Interviewer: The starting design is a 94-residue minibinder: NISRKILIRYLIEAFIIFANSDDDPEEIAEKAKPAIEFLEKIYDKYEKLLEELEEEEDGEDVEEEKKELRKILLMIRILISIFRFIYFFYKNNN

Its target is a DUF4296 domain-containing protein from Bacteroidota: MRKSLVFSLWCLAALLFSCGEKVKEQPSLSNEKISHIMADLFTAEAATNGLSGYPKDSLMQVYFKQVLDMHGVSKEEYEKDLRLISNDLPRMEAIVKNAEALLSPEKKEENTENK

In silico complex, binder last:
């Protein structure tokens, strides 16, 4: 029974790999929004660098919640969208590069045409 | 230059493959720790390379390479923060 299900899922996955990204569930957040959340979560984590151990972990989780609250996004919604973009390499790469650009003080000097 | 951009793409590809191979939330949290440790090692290697370039004389090629390394180092830190978010999400919801 599970062997039959595994073969069926494998066949469906193969077909979806050809055009599957369009058929799969889409993230609810835009690429730009996900990039801003990524950049803000990085900044929130960096703000805890003076601490270690339990106090660091505790404060980091508070900051993560504050970032998500400011964006109007639950942690469940953000985690779900992270999973969905992880199935799409070009999209994930673009989102991470955009988050880096948001954090880089030199983005204006480097990116007059290539973005 | 090209090899460093390819490294970041490779690390993102590894993350995507790693995340897609796991359906179990607890397994994802357990794998986040060694992923962070691996990324910290890669970060240290590239940070040392940047330090070596900072000791070199000024030049257009050297400054461009330093800029690319700083981008790579920041992208590695962003990936680490993603894995920390995932770790806390699944560890606290188990």
């Amino acid at each position: 029974m599970r062997k039959s299900l595994v073969f069926s899922l494998w066949c469906l996955a193969a077909l979806l790999f050809s055009c599957g990204e369009k058929v799969k569930e889409q993230p609810s957040l835009s690429n730009e929004k996900i990039s801003h959340i990524m950049a803000d979560l990085f900044t929130a984590e960096a703000a805890t660098n003076g601490l270690s151990g339990y106090p660091k972990d505790s404060l980091m989780q508070v900051y993560f919640k504050q970032v998500l609250d400011m964006h109007g996004v639950s942690k469940e919604e953000y985690e779900k969208d992270l999973r969905l973009i992880s199935n799409d390499l070009p999209r994930m790469e673009a989102i991470v590069k955009n988050a880096e650009a948001l954090l880089s003080p030199e983005k204006k000097e480097e990116n007059t045409e290539n973005k | 230059n090209i090899s460093r951009k390819i490294l970041i793409r490779y690390l993102i590809e590894a993350f995507i493959i790693f995340a897609n191979s796991d359906d179990d939330p607890e397994e994802i949290a357990e794998k986040a720790k060694p992923a962070i440790e691996f990324l910290e090692k890669i970060y240290d290697k590239y940070e040392k390379l940047l330090e070596e370039l900072e000791e070199e004389e000024d030049g257009e090629d050297v400054e461009e390479e330093k800029k690319e390394l700083r981008k790579i180092l920041l992208m590695i830190r962003i990936l680490i923060s993603i894995f920390r978010f995932i770790y806390f999400f699944y560890k606290n919801n188990n």

How does the binder sit?

Designer: Binder helix 3 lies along the target's helices, with Leu74 and Ile78 against target Phe42, and Phe85 and Phe88 against target Phe64. Helix 1 meets target Leu89 and Met92. All structures and binding effects here are computed, not measured, and may be mistaken.

Interviewer: Take Phe18 to Tyr, Phe88 to Asn and Phe89 to Trp. Phe18 has no consistent partner, Phe88 touches target Asp57, Met60, Gln61 and Phe64, and Phe89 touches target Lys75, Glu76 and Glu79. Is this variant worth synthesizing for tighter binding?

Designer: Likely yes. It is predicted to bind better and becomes the running best. The binder shifts, Asn88 hydrogen-bonds to target Asp57, Trp89 rests on target Phe64 and Lys75, and Tyr18 grazes target Glu79 and Arg83. An amide may suit the aspartate better than a ring, but no replacement can be credited alone.

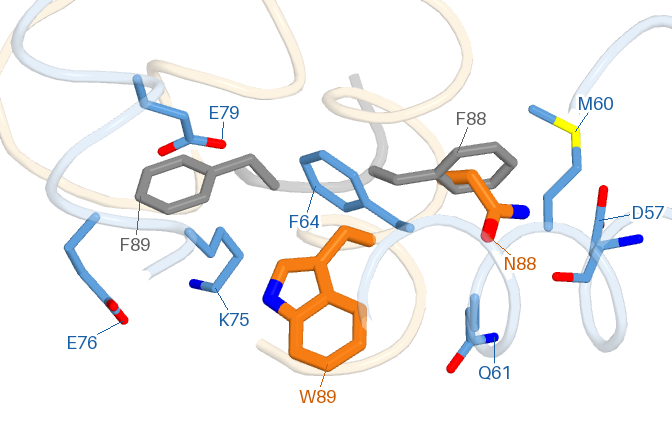
Phe88 to Asn and Phe89 to Trp, with old side chains gray, new ones orange, and target residues including Asp57, Phe64 and Lys75 blue. These views use one predicted model apiece and draw its polar contacts as dashes; the text counts only contacts that most of the models share.

Interviewer: Ile8, in helix 1, lies against target Glu93. Is binding gained or reduced with Ile8 to Met?

Designer: Neither, by prediction, so Ile8 stays. Methionine meets the same glutamate, apparently doing the same job.

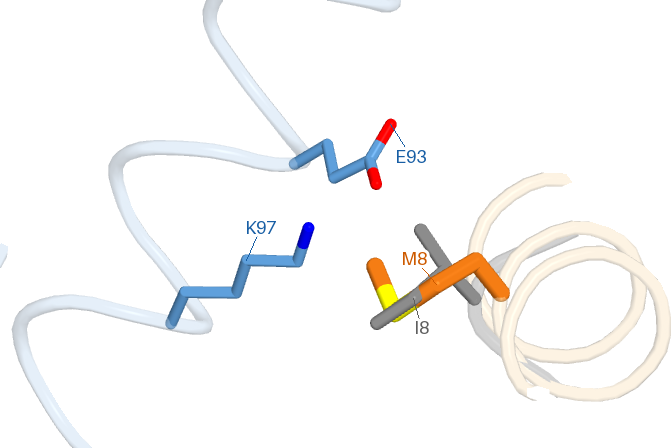
Ile8 to Met, near target Glu93 and Lys97.

Interviewer: Arg4 sits against the like-charged target Lys97, Lys71 touches target Glu100, and Ile86 brushes target Glu79 and Leu82. Do Arg4 to Lys, Lys71 to Leu and Ile86 to Val strengthen or weaken the complex?

Designer: They weaken it greatly in the prediction, leaving no reliable placement from which to read contacts. Losing a positive charge beside target Glu100 may contribute.

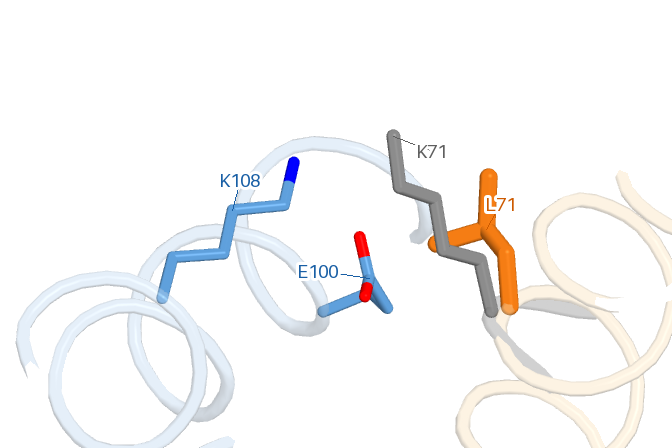
Lys71 to Leu, overlaid on the earlier pose, near target Glu100 and Lys108.

Interviewer: Consider Phe15 to Gln, Ile28 to Glu and Asn93 to His. Phe15 contacts target Leu82, Ile85, Ser86 and Met92, Ile28 skims target Glu79 and Arg83, and Asn93 hydrogen-bonds to target Gln61. Does this variant match, exceed or fall short of the running best?

Designer: Its predicted binding falls far short. The binder moves, Gln15 keeps only target Ser86, and His93 finds no lasting partner. Glu28 forms a salt bridge with target Arg83, which seemingly cannot make up for the lost nonpolar packing and hydrogen bond.

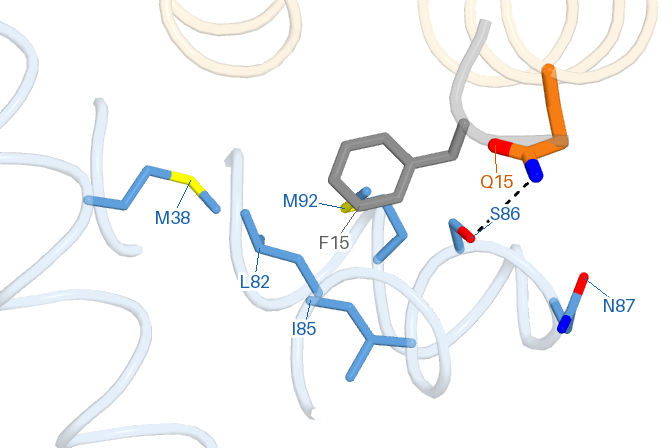
Phe15 to Gln, near target Leu82, Ile85, Ser86 and Met92.

Interviewer: Ala19 just reaches target Arg83 and Ser86, Leu74 rests on target Phe42 and Glu100, and Tyr90 grazes target Glu79. Briefly, what is the expected effect of Ala19 to Ile, Leu74 to Phe and Tyr90 to Leu?

Designer: They are expected to diminish binding sharply. No trustworthy arrangement emerges, so crowding by the larger Ile19 or Phe74 is only a guess.

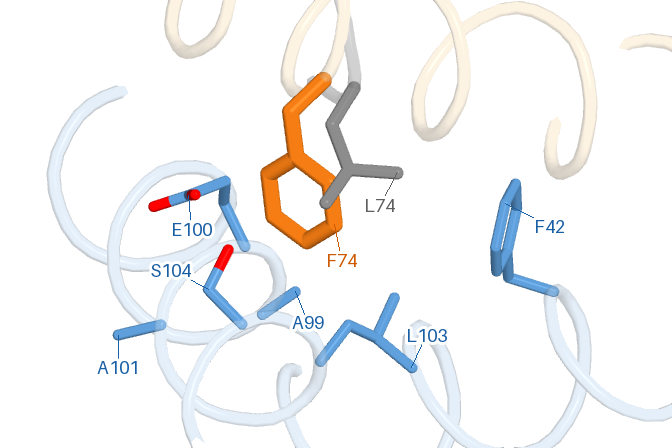
Leu74 to Phe, overlaid on the earlier pose, near target Phe42, Glu100 and Leu103.

Interviewer: Ile82, in helix 3, nestles against target Met38 and Leu41. Could Ile82 to Asn weaken the interaction?

Designer: Unlikely; it is predicted to strengthen it, and joins the running best. Asn82 keeps both contacts and hydrogen-bonds to the backbone of target Met38 and to target Tyr78. This greasy-looking site probably rewards an amide because it holds polar groups that isoleucine cannot satisfy.

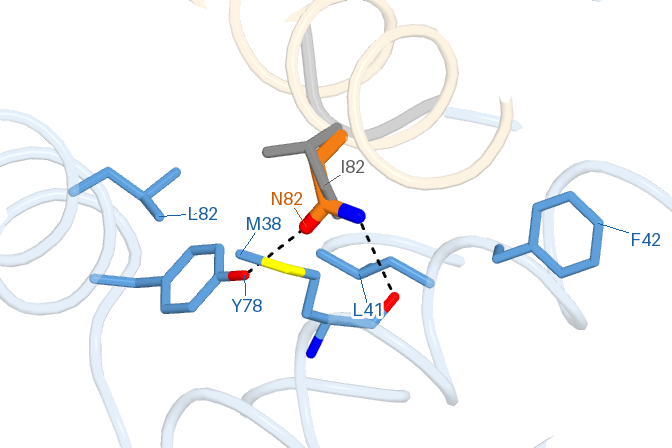
Ile82 to Asn, near target Met38, Leu41 and Tyr78.

Interviewer: Binder Ile78 sits among target Met38, Phe42, Ala99, Glu100 and Leu103. Is Ile78 to His worth making for tighter binding?

Designer: No, it is predicted to bind far worse, with no dependable docking. This largely nonpolar pocket probably accommodates a branched hydrocarbon much better than a flat, polar ring.

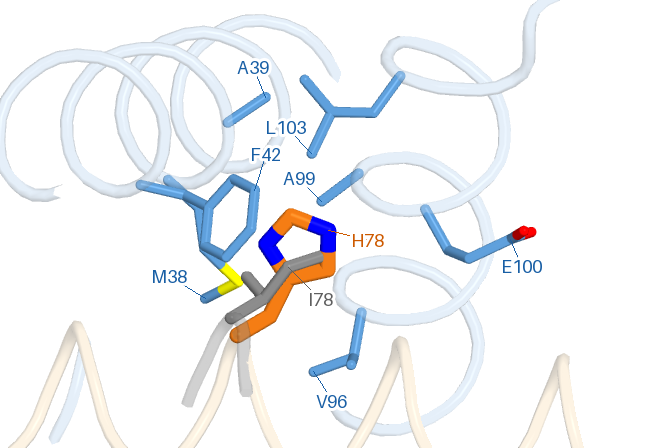
Ile78 to His, overlaid on the earlier pose, near target Met38, Phe42 and Leu103.

Interviewer: Beside that pocket, Arg77 touches target Phe42, while Phe85 now contacts target Leu41, Ala44, Glu45, Met60, Tyr63 and Phe64. Is binding gained or reduced with Arg77 to Gln, Ile78 to Thr and Phe85 to Trp?

Designer: Greatly reduced, as computed. Gln77 keeps target Phe42, and Trp85 retains most neighbours and hydrogen-bonds to the backbone of target Leu41. Thr78, however, reaches only target Met38. An underfilled pocket is a plausible cause, though the other replacements may share responsibility.

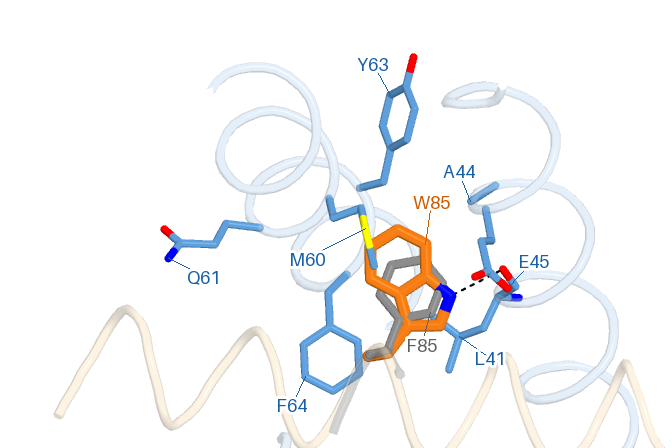
Phe85 to Trp, near target Leu41, Met60 and Phe64.

Interviewer: Ser21, in a loop, lightly touches target Arg83. Does Ser21 to Ala strengthen or weaken the complex?

Designer: It is predicted to do neither, so serine stays. Ala21 makes a backbone hydrogen bond to target Arg83, which suggests the hydroxyl matters little here.

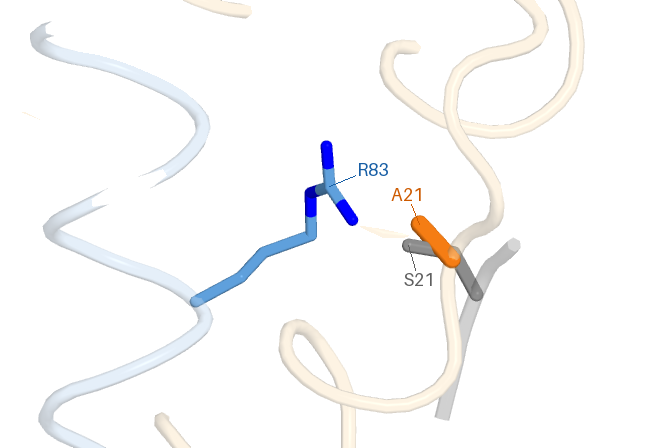
Ser21 to Ala, beside target Arg83.

Interviewer: Take Arg4 to Leu, Ser81 to Lys and Phe85 to Tyr. Arg4 is near target Lys97, and Phe85 fills the pocket around target Met60. Ser81 touches target Phe42 and hydrogen-bonds to target Glu45 and the backbone of target Leu41. Does this variant retain the binding of the running best?

Designer: It falls far short in the prediction, with no credible bound position. Lysine may be too long for the serine's niche, or tyrosine's hydroxyl may be unwelcome, but the effects cannot be separated.

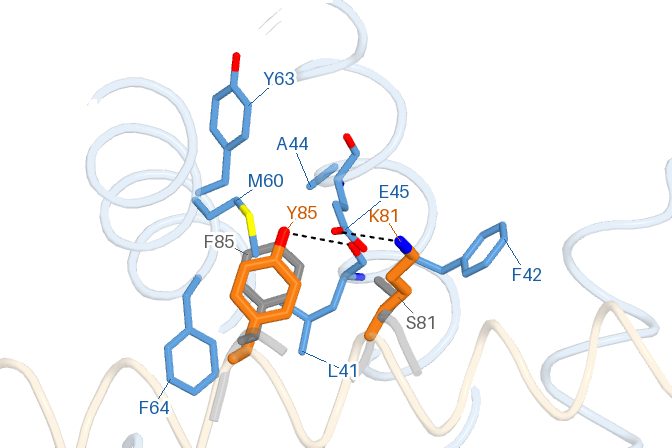
Phe85 to Tyr and Ser81 to Lys, near target Leu41, Phe42, Glu45 and Phe64.

Interviewer: Arg84 forms a salt bridge with target Glu45. What effect is expected from Arg84 to Lys?

Designer: Essentially none is expected, and arginine stays. Lysine keeps the bridge, so either positive side chain seems adequate.

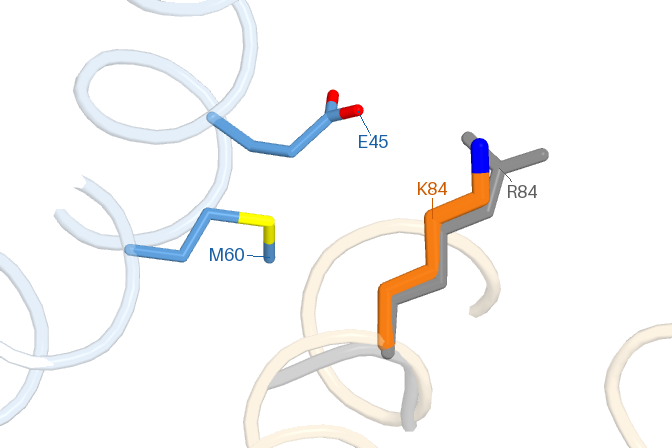
Arg84 to Lys, near target Glu45 and Met60.

Interviewer: Could Phe85 to Leu alone, in that pocket lined by target Leu41, Met60 and Phe64, weaken the interaction?

Designer: Unlikely; predicted binding stays similar, and Phe85 remains. Leucine loses target Ala44 and Tyr63 but keeps the other contacts, suggesting that aromaticity is not essential.

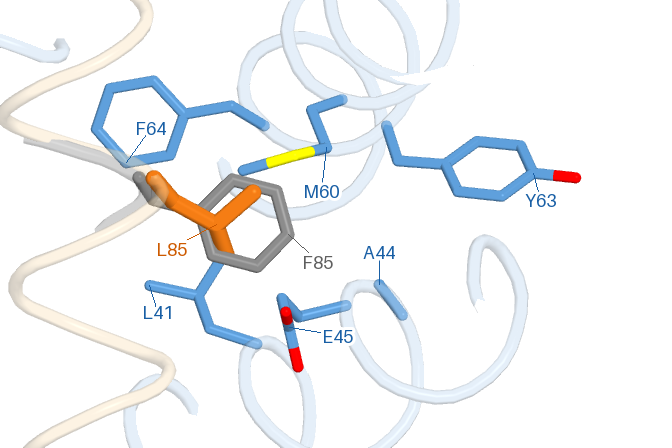
Phe85 to Leu, near target Leu41, Ala44, Tyr63 and Phe64.

Interviewer: Pro34, in helix 2, makes no regular contact with the target. Is Pro34 to Glu worth synthesizing?

Designer: Likely yes. Predicted binding improves, making this the running best. Glu34 has no regular partner either, so contacts don't explain the gain. Removing proline, which cannot donate a backbone hydrogen bond, might steady the helix.

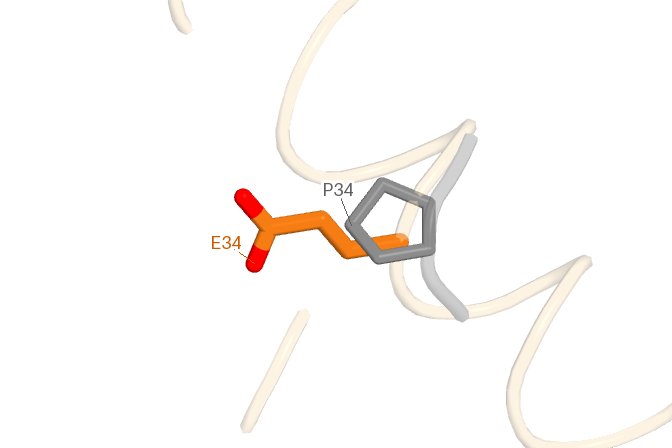
Pro34 to Glu, with no target residue close enough to draw.

Interviewer: On this background, Ser21 still only brushes target Arg83. Is binding gained or reduced with Ser21 to Ala now?

Designer: Neither; it is again computed as unchanged, and serine stays. The same backbone hydrogen bond appears, seemingly adding little.

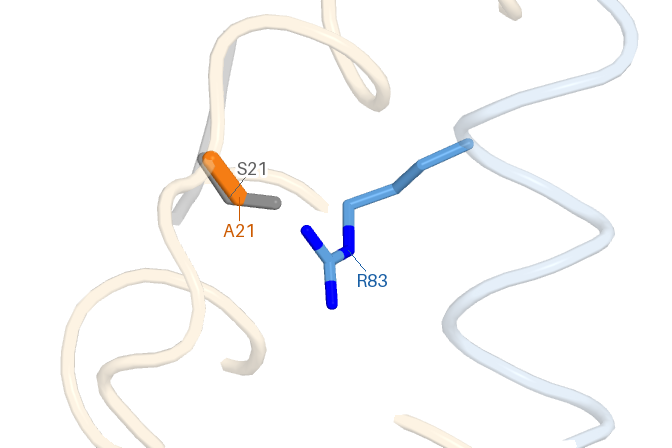
Ser21 to Ala, next to target Arg83.

Interviewer: Leu11 skims target Met92 and Val96, Phe15 presses on those and target Ile85, and Arg84 pairs with target Glu45. Do Leu11 to Asp, Phe15 to His and Arg84 to Asn strengthen or weaken the complex?

Designer: They are predicted to weaken it severely, and the binder's placement becomes uncertain. Polar groups facing a nonpolar patch and the removal of a salt-bridging charge could both be costly.

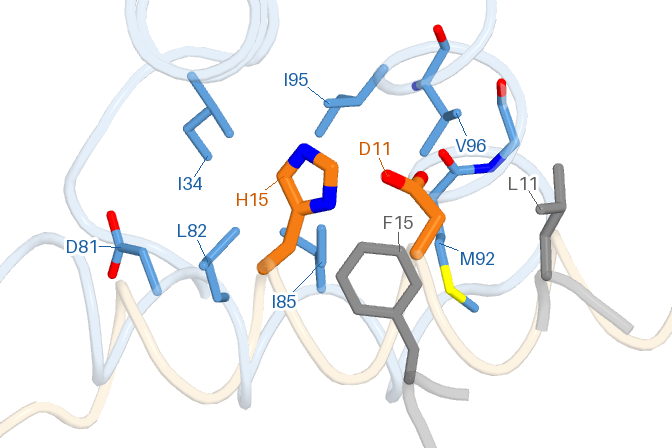
Phe15 to His and Leu11 to Asp, overlaid on the earlier pose, near target Ile85, Met92 and Val96.

Interviewer: Consider Ser21 to Pro, Phe85 to Ile and Asn88 to Lys. Ser21 grazes target Arg83, Phe85 occupies its pocket, and Asn88 hydrogen-bonds to the backbone of target Asp57. Does this variant match, exceed or fall short of the running best?

Designer: Its modelled binding falls short. Pro21 still grazes the arginine, and Lys88 forms a salt bridge with target Asp57 and touches target Met60. But Ile85 keeps only target Leu41, Glu45 and Phe64, and binder Trp89 loses target Gln61 and Phe64. Thinner packing may outweigh the new charge pair.

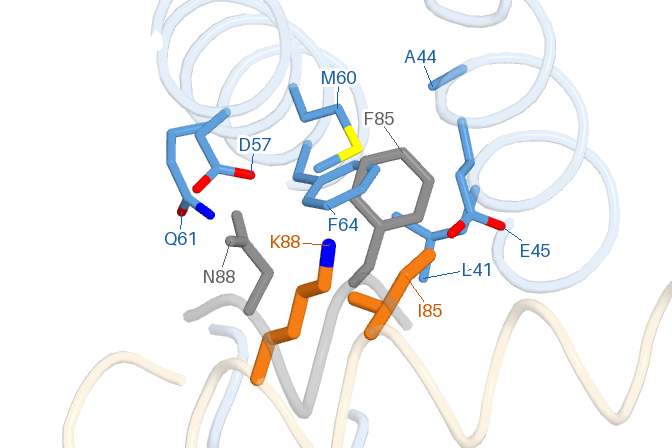
Phe85 to Ile and Asn88 to Lys, near target Leu41, Asp57, Met60 and Phe64.

Interviewer: In helix 1, Arg4 lies near target Lys97, Ile12 touches target Leu89 and Met92, and Phe15 touches target Ile85, Met92 and Val96. Could Arg4 to Met, Ile12 to Lys and Phe15 to Leu weaken the interaction?

Designer: Unlikely; together they are predicted to strengthen it, giving a new running best. Met4 lies against target Lys97, Lys12 keeps target Leu89, and Leu15 meets target Ile85, Ser86 and Met92. Relieving charge repulsion while keeping position 15 nonpolar may help, though no single replacement is isolated.

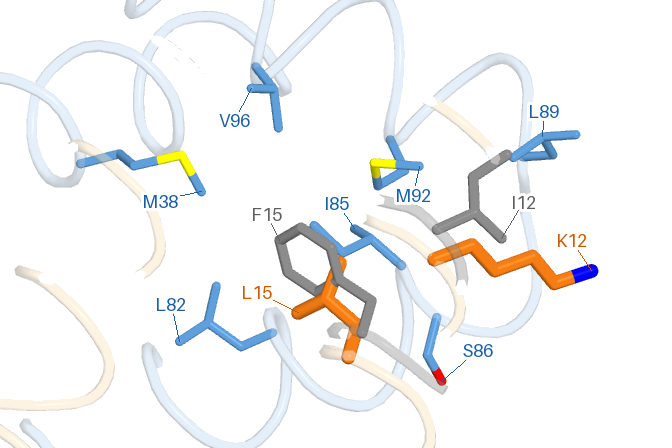
Phe15 to Leu and Ile12 to Lys, near target Ile85, Leu89 and Met92.

Interviewer: Loop residue Asp22 scarcely reaches target Arg83. Is Asp22 to Ser worth making for tighter binding?

Designer: Probably not; predicted binding looks unchanged, so aspartate stays. Serine's contact is equally slight, suggesting the charge contributes little.

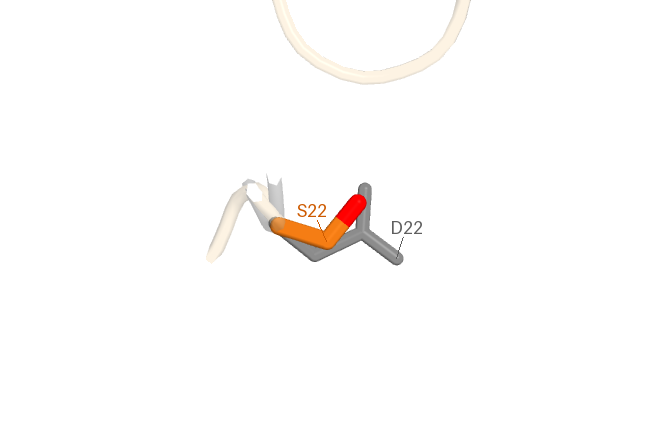
Asp22 to Ser, with no target residue near enough to show.

Interviewer: Which design is best overall?

Designer: The one carrying Met4, Lys12, Leu15, Tyr18, Glu34, Asn82, Asn88 and Trp89. It is predicted to bind far better than the start, with a confidently modelled interface. Its sequence is: NISMKILIRYLKEALIIYANSDDDPEEIAEKAKEAIEFLEKIYDKYEKLLEELEEEEDGEDVEEEKKELRKILLMIRILISNFRFIYNWYKNNN

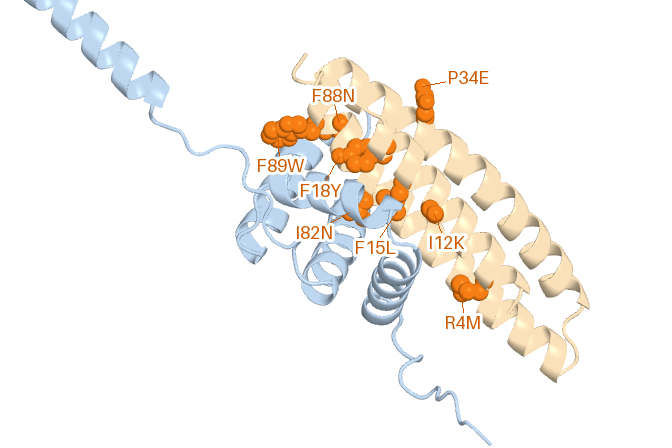
The whole final complex, with the target pale blue, the binder pale orange, and side chains that differ from the start as orange spheres.

Interviewer: What does this target want from a binder?

Designer: The predictions favor a helix 3 that combines nonpolar anchors with well-placed polar groups. Binder Ile78 fills the pocket by target Phe42 and Leu103, and phenylalanine or leucine at 85 fills the one by target Met60 and Phe64. Between them, binder Asn82 hydrogen-bonds to target Met38 and Tyr78, while the small Ser81 and a positive residue at 84 engage target Glu45. Binder Asn88 and Trp89, favored as a group with Tyr18, extend the interface over target Asp57 and Lys75.

On helix 1, they favor a nonpolar residue at 15 facing target Ile85 and Met92, and possibly an uncharged one at 4. In helix 2, glutamate is preferred to proline at 34.

The clearest thing to avoid is histidine at binder position 78. Threonine there, polar residues at 11 or 15, and lysine at 81 also look unfavorable, although each appears only alongside other replacements.